# Designing a minibinder against KDPG aldolase

The binder covers a surface of strand edges, hydrophobic side chains and a partly basic helix on 2-keto-3-deoxy-6-phospho-gluconate (KDPG) aldolase from Bacillota. All structures and binding effects here are computed, and experiments would be needed to confirm them.

Target sequence: MDSETARHAILHGAQFIIAPNYNEGVAKICNRYQIPYAPGCTSLTEAVDALSLGATFIKAFPISDFYGPKLVKVFKTPIPDMPVLASGGINIENLHIWLENGVDVCGFGGLLTKGSVEDIAKNANKIREIIKNIRKI

Starting binder, 91 residues: RVVVESYDDGVRVLAIRDGDGVSGLFVANADPDDPDLLRRVEFFFSRIVEAYAKPGSETVERRSSEPDPNVTIREYEVDPDRVPGVEVHDN

Co-folded model of the target and the binder:
Amino acid sequence: MDSETARHAILHGAQFIIAPNYNEGVAKICNRYQIPYAPGCTSLTEAVDALSLGATFIKAFPISDFYGPKLVKVFKTPIPDMPVLASGGINIENLHIWLENGVDVCGFGGLLTKGSVEDIAKNANKIREIIKNIRKI
Amino acid sequence: RVVVESYDDGVRVLAIRDGDGVSGLFVANADPDDPDLLRRVEFFFSRIVEAYAKPGSETVERRSSEPDPNVTIREYEVDPDRVPGVEVHDN
């Protein structure tokens, strides 16, 4: 994702941008047009730069799967107020790990939408229970 | 449909429903006493609504769900003519 691609998307009606990478030009264009921007950042320097330019969240996108949910805690230890969004690879089994490491917003796909109506409702109830348990700490 | 649930304990949920399934789900674990995080979540969710919702289709319900926190539910019809240019490069 670069600034020309982001500008083109915004001019054609994009209402938010979530990207696996950080680009300074994208942050500036999103801030100018009041579009939420959530770049993937794997260093504190990238995250601080993105927030300074008006990014709405920092996306905890793991490079090569080595960083996972721990990246959130690494960023949140020196900057507890950092707004962190995670999507991709989140499910019922690992959600508690993401929340324990301090994630603020989770995006979910596919697995919550498959199965019977009872299975889907069961997953939604589990998510609220997991949040309740985290908040007790 | 797009459904946005705002719980009094700060939890926010946005679901994009298509028939009997969910094509997208965002859950925010926000502290009700953290106005900056809530503002960012509400900004983000409002733009998702703008991307999908038919203008004027909002319905609002306040629900009591003891022992769980009270919730405000906003529901929107999906506008088939609004094709959002959503940029997601996760997978």

Every substitution is in the binder. Each mutant is built on and compared with the current lead, initially the starting binder.

## 1. Ser23Glu and Asp90Arg

Q: What do Ser23Glu and Asp90Arg do to predicted binding?

A: Essentially nothing, so the lead stays. Strand position 23 only grazes the target either way. In a loop, Arg90 gives up aspartate's salt bridge to target Lys59 and hydrogen bond to Ser87, suggesting these are dispensable.

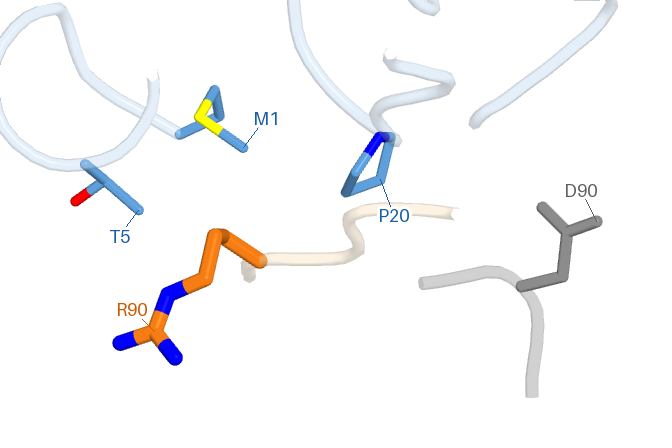
Asp90Arg near target Met1, Thr5 and Pro20, with the old binder overlaid on the new pose (old side chain gray, new orange, target blue). These views use one predicted model apiece and draw its polar contacts as dashes; the description keeps to bonds found in a majority of the models.

## 2. Glu66Leu

Q: Is this binder improved by Glu66Leu?

A: It appears not; predicted binding is unchanged and the lead stays. Neither side chain at this loop position keeps contact with the target, although binder Val86 gains backbone pairing with target Phe16.

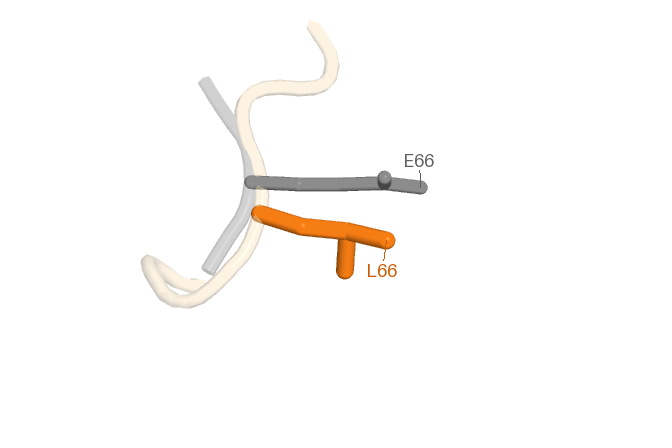
Glu66Leu, with no target residue close enough to draw.

## 3. Arg1Met

Q: How does the Arg1Met mutant stack up against the current lead?

A: Ahead in predicted binding, so it becomes the lead. Neither residue at the start of this first strand steadily touches the target, and the contacts do not explain the gain.

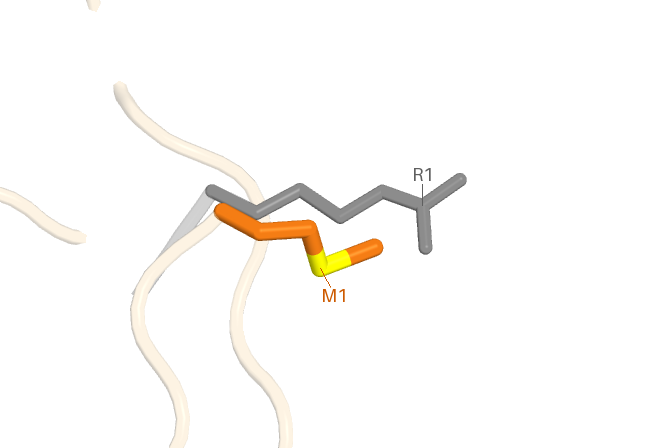
Arg1Met, with no target residue within drawing range.

## 4. Asp68Glu and Asp90Glu

Q: Would Asp68Glu and Asp90Glu make the binder bind any differently?

A: Not appreciably, by prediction, and neither is kept. These longer loop acids may offset each other. Glu68 retains a salt bridge to target Arg128 but loses one to Lys132. Glu90 reaches target Lys59 and Phe61, whereas this lead's Asp90 has no stable partner.

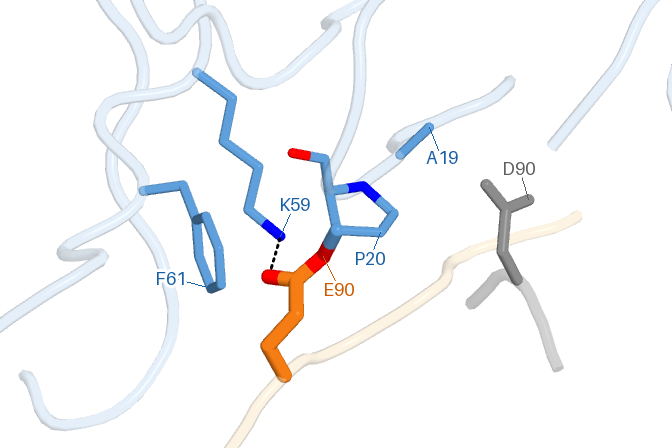
Asp90Glu near target Pro20, Lys59 and Phe61, with the old binder overlaid on the new pose.

## 5. Ala30Tyr, Pro32Ser, Ile48Leu and Pro67Leu

Q: Would Ala30Tyr, Pro32Ser, Ile48Leu and Pro67Leu give a stronger or weaker binder?

A: Weaker, as modelled, so the lead stays. Positions 30 and 48 keep their contacts with target Arg135 and Phe16, and Leu67 newly reaches Ala121. Binder Asp34 approaches the like-charged target Asp81, and removing two prolines might loosen the loops, but no single cause is isolated.

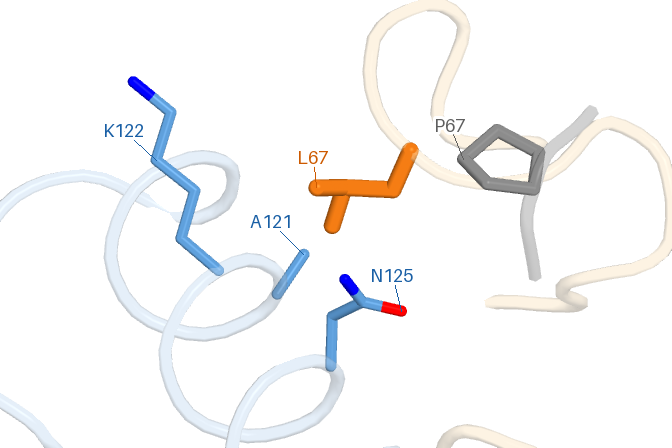
Pro67Leu near target Ala121, Lys122 and Asn125, with the old binder overlaid on the new pose.

## 6. Tyr7Asp, Leu25Ile, Asn29Ser and Glu87Pro

Q: What consequence do Tyr7Asp, Leu25Ile, Asn29Ser and Glu87Pro have?

A: Predicted binding becomes much weaker, and the mutant is dropped. Asp7 loses tyrosine's packing and hydrogen bond with target Arg128, while binder Asp9 loses its salt bridge to Arg135. Ser29 keeps backbone pairing with target Asp104 but leaves Leu99, and Ile25 still pairs with Phe108. Losses around the two arginines plausibly contribute.

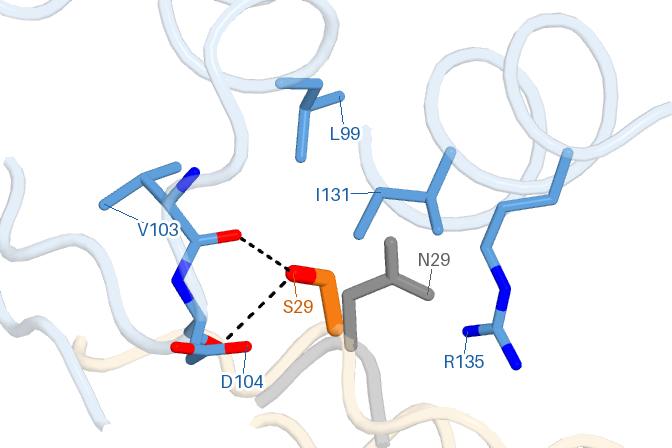
Asn29Ser among target Leu99, Val103, Asp104, Ile131 and Arg135.

## 7. Phe44Leu

Q: Does Phe44Leu improve this binder?

A: It appears not; predicted binding holds steady and the lead stays. On the binder's helix, phenylalanine contacts target Phe16, Ile18, Pro36, Phe57 and Leu85. Leucine reaches only Pro36 and Phe57, so a smaller hydrophobic group seems sufficient.

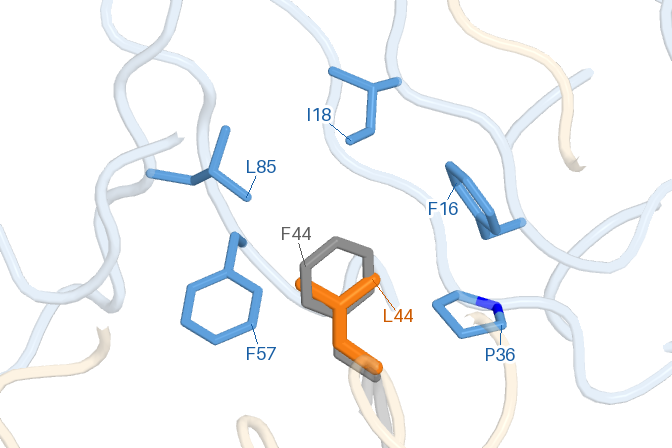
Phe44Leu beside target Phe16, Ile18, Pro36, Phe57 and Leu85.

## 8. Pro67Gly and Glu87Val

Q: How does the mutant with Pro67Gly and Glu87Val compare with the current lead?

A: Roughly level in predicted binding, so it is not kept. Gly67 just brushes target Lys132, and Val87 rests against target Met1 where glutamate grazed Ile18. Both loop positions seem peripheral.

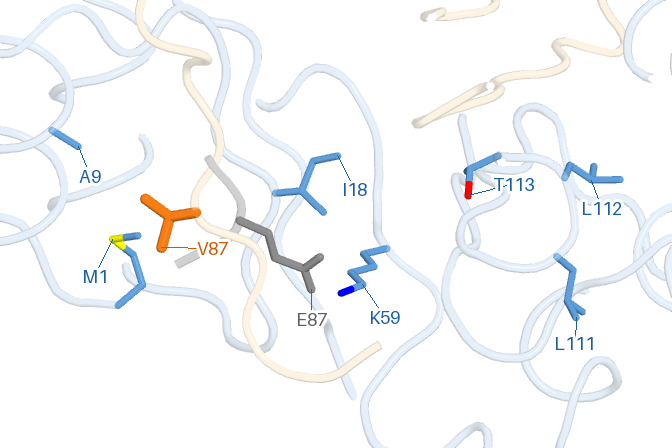
Glu87Val near target Met1, Ala9, Ile18 and Lys59.

## 9. Arg47Lys, Ile48Val, Glu50Leu and Val88Thr

Q: Would Arg47Lys, Ile48Val, Glu50Leu and Val88Thr change binding?

A: Essentially not, by prediction, and the lead stays. The three helix positions still lie against target Gln15, Phe16 and Pro36, which may explain the tolerance. Lys47 loses arginine's hydrogen bond to Gln15, while Thr88 gains backbone pairing with target Ile18.

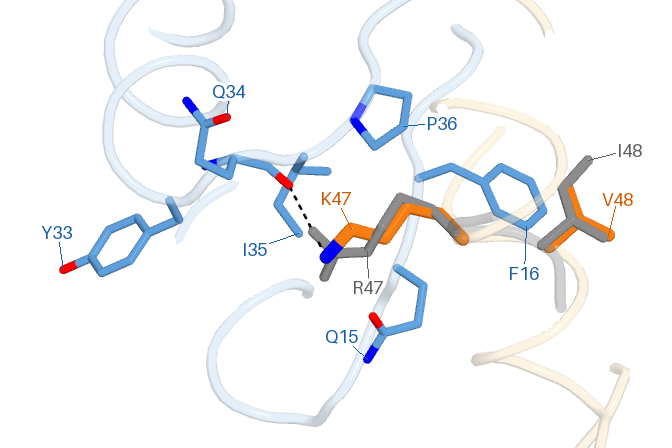
Arg47Lys and Ile48Val near target Gln15, Phe16, Gln34 and Pro36.

## 10. Glu5Leu and Phe43Arg

Q: With Glu5Leu and Phe43Arg, is the binder stronger or weaker?

A: Stronger, as computed, and both enter the lead. On the first strand, Leu5 meets target Ala121 and Ala124, small nonpolar residues that glutamate did not engage. Helix residue Arg43 trades aromatic packing on target Gln34, Ile35 and Pro36 for a hydrogen bond to the Gln34 backbone. The pose shifts, bringing binder Met1 onto target Val117 and Tyr7 to Ala124 and Asn125. Closer packing along the target helix may explain the gain, though neither substitution is tested alone.

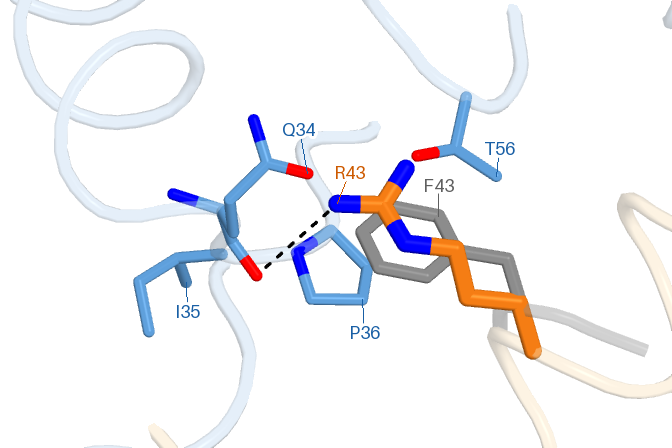
Phe43Arg beside target Gln34, Ile35, Pro36 and Thr56.

## 11. Ala28Leu, Ile48Trp, Arg63Tyr and Asp90Ser

Q: What effect do Ala28Leu, Ile48Trp, Arg63Tyr and Asp90Ser have?

A: Predicted binding weakens, so the lead stays. Leu28 adds packing with target Leu99, Cys106 and Ile131, Trp48 with Ile18, and Ser90 with Pro20. However, Tyr63 loses arginine's salt bridge to target Glu118, and binder Leu5 and Tyr7 lose some hold on that helix. These losses may outweigh the extra packing.

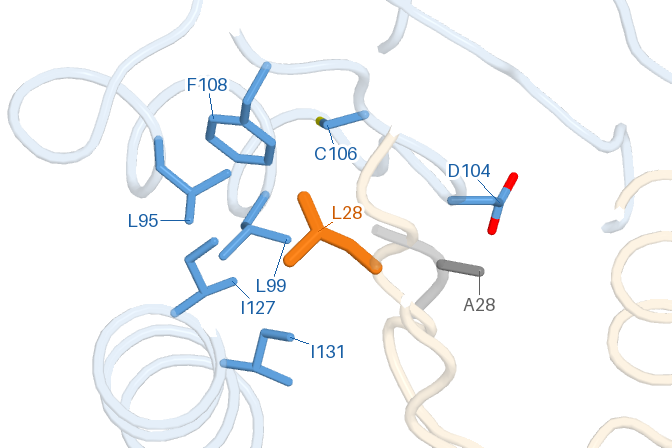
Ala28Leu near target Leu99, Cys106 and Ile131.

## 12. Asp31Gln, Arg40Ser, Phe44Ile and Val86Leu

Q: Is the binder improved by Asp31Gln, Arg40Ser, Phe44Ile and Val86Leu?

A: It appears not; predicted binding is similar and none is kept. Ser40 loses arginine's hydrogen bonds to the backbone of target Ala55 and Thr56, and Leu86 loses pairing with Phe16 and Ile18. Ile44 still contacts target Phe57, and Gln31 settles against Arg135. The lost bonds seem either dispensable or compensated.

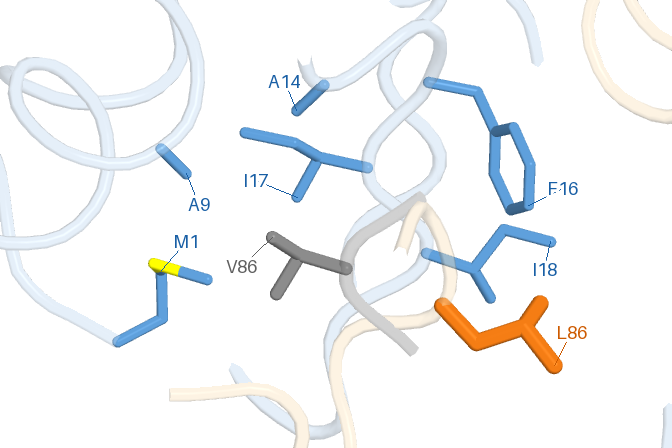
Val86Leu near target Phe16, Ile17 and Ile18.

## 13. Val27Leu and Val88Phe

Q: How does the mutant with Val27Leu and Val88Phe stack up?

A: About level in predicted binding, so the lead stays. Strand residue Leu27 preserves backbone pairing with target Cys106 and exchanges Phe108 for Leu95 and Ile131, so either aliphatic side chain seems to suit this nonpolar patch. Phe88 loses pairing with target Ile18 at no evident net cost.

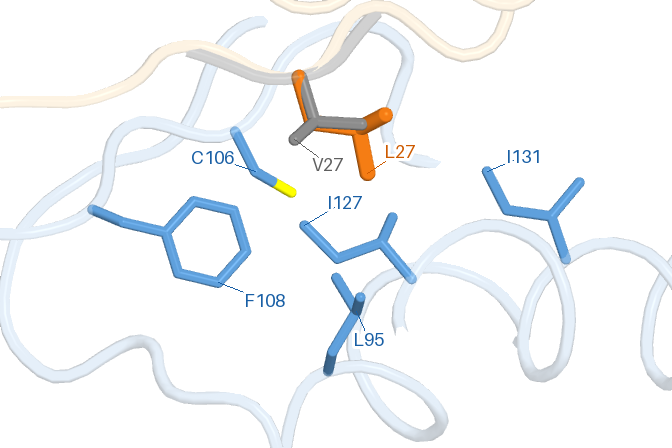
Val27Leu among target Leu95, Cys106, Phe108, Ile127 and Ile131.

## 14. Gly24Ala, Leu25Gln, Asn29Ser and Arg47Lys

Q: Would Gly24Ala, Leu25Gln, Asn29Ser and Arg47Lys leave binding any different?

A: Yes, weaker by prediction, and the mutant is dropped. Ala24 only skims the target. Gln25 adds hydrogen bonds but puts a polar group against target Phe108 and Leu112. Ser29 again leaves target Leu99, and Lys47 loses the hydrogen bonds to Gln15 and Gln34. Since Lys47 was tolerated in an earlier combination, positions 25 and 29 are likelier suspects.

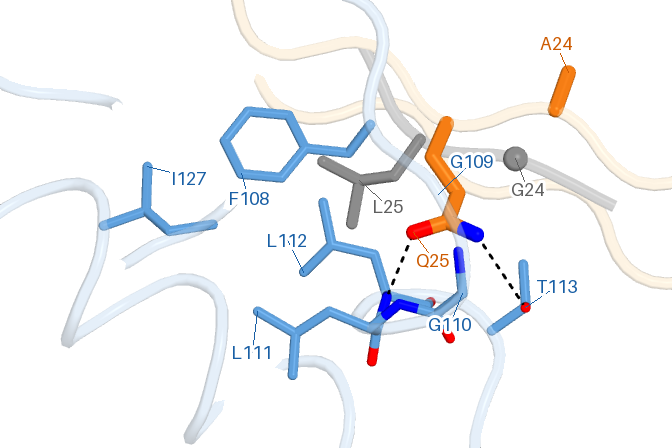
Leu25Gln and Gly24Ala beside target Phe108, Leu112 and Thr113.

## 15. Asp9Glu and Ala15Asp

Q: Would you call the binder stronger or weaker after Asp9Glu and Ala15Asp?

A: Far weaker, as modelled, so the lead stays. Loop residue Glu9 keeps the salt bridge to target Arg128 but loses the one to Arg135. Strand residue Asp15 puts a charge against target Ile120, where shedding water is probably costly. Binder Leu5 and Tyr7 also leave target Ala124. Either substitution could be responsible.

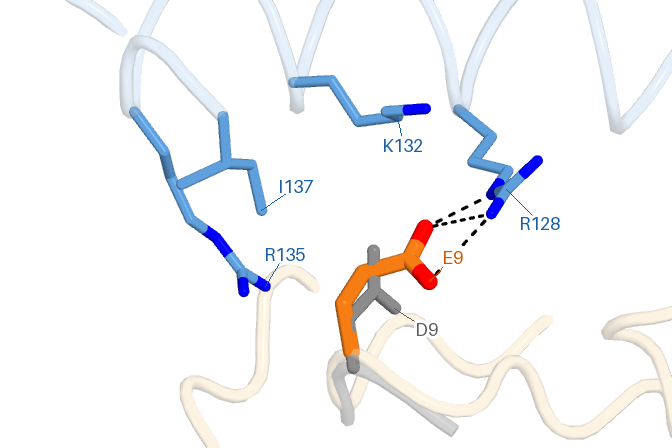
Asp9Glu near target Arg128, Lys132, Arg135 and Ile137.

## 16. Asn29Pro

Q: What consequence does Asn29Pro have for binding?

A: It weakens in the prediction, and Asn29 stays. Proline still contacts target Leu99 and Ile131, but lacks a backbone NH and a polar side chain. The pairing with target Asp104 and the hydrogen bond to Arg135 both disappear, which probably explains the decline.

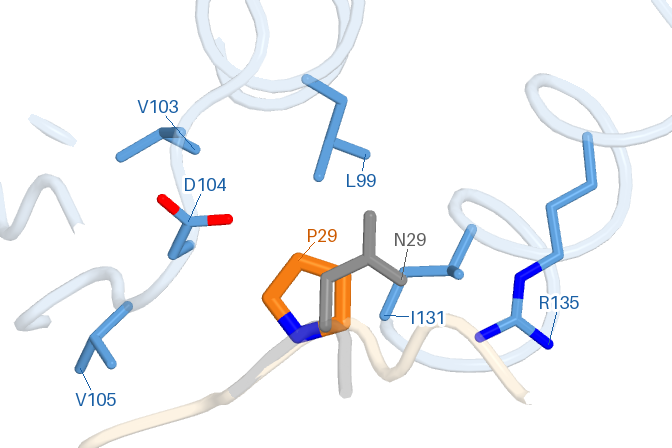
Asn29Pro among target Leu99, Asp104, Ile131 and Arg135.

## 17. Gly24Phe, Asp31Glu, Phe44Leu and Asp68Trp

Q: Is this binder improved by Gly24Phe, Asp31Glu, Phe44Leu and Asp68Trp?

A: It appears so; predicted binding strengthens and all four enter the lead. Trp68 spreads over target Glu118, Ala121 and Asn125, where aspartate only grazed Asn125. Glu31 leans on target Arg135, Phe24 makes only glancing contact, and Leu44 retains just Phe57. Tryptophan's broad ring is a plausible contributor, especially as Phe44Leu alone was neutral earlier, but its effect is not isolated.

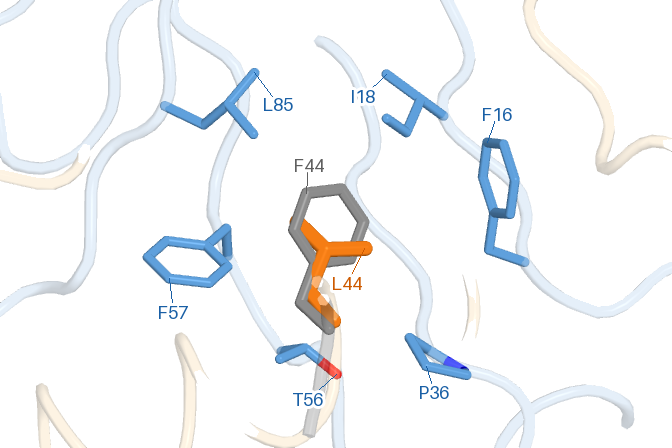
Phe44Leu near target Phe16, Ile18, Pro36, Phe57 and Leu85.

## The best design

The best design carries Arg1Met, Glu5Leu, Gly24Phe, Asp31Glu, Phe43Arg, Phe44Leu and Asp68Trp. It is predicted to bind far better than the starting binder, with a confidently modelled interface.

Final sequence: MVVVLSYDDGVRVLAIRDGDGVSFLFVANAEPDDPDLLRRVERLFSRIVEAYAKPGSETVERRSSEPWPNVTIREYEVDPDRVPGVEVHDN

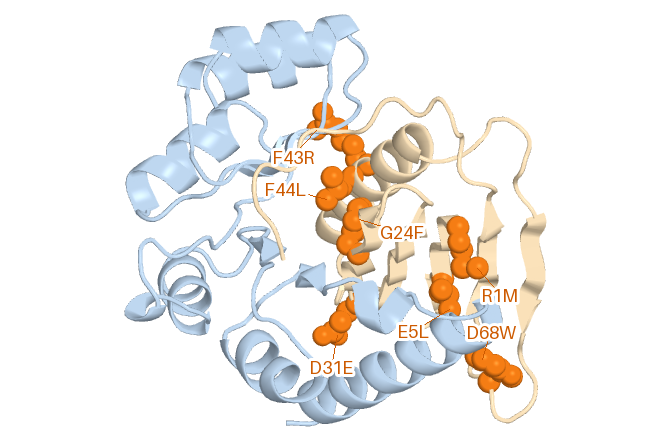
The final complex, with the target pale blue, the binder pale orange and changed side chains as orange spheres.

## What this target wants

The predictions favor a binder strand whose positions 25, 27 and 29 pair with the backbone of target Phe108, Cys106 and Asp104. Aliphatic side chains suit 25 and 27, while asparagine at 29 also bonds to target Arg135.

Along the target helix from Val117 to Arg135, they favor nonpolar coverage by binder Met1, Leu5, Ala15 and Trp68. Binder Tyr7 and Asp9 engage target Arg128, and Arg63 pairs with Glu118. The binder's helix covers target Phe16 and Phe57, where medium hydrophobic residues at 48 and 44 seem enough. Positions 66 and 87 to 90 appear tolerant.

The clearest thing to avoid is proline at 29. Combined mutants also caution against charge at 15, a polar residue at 25, serine at 29, and replacing Tyr7, Asp9 or Arg63, although their individual costs remain uncertain.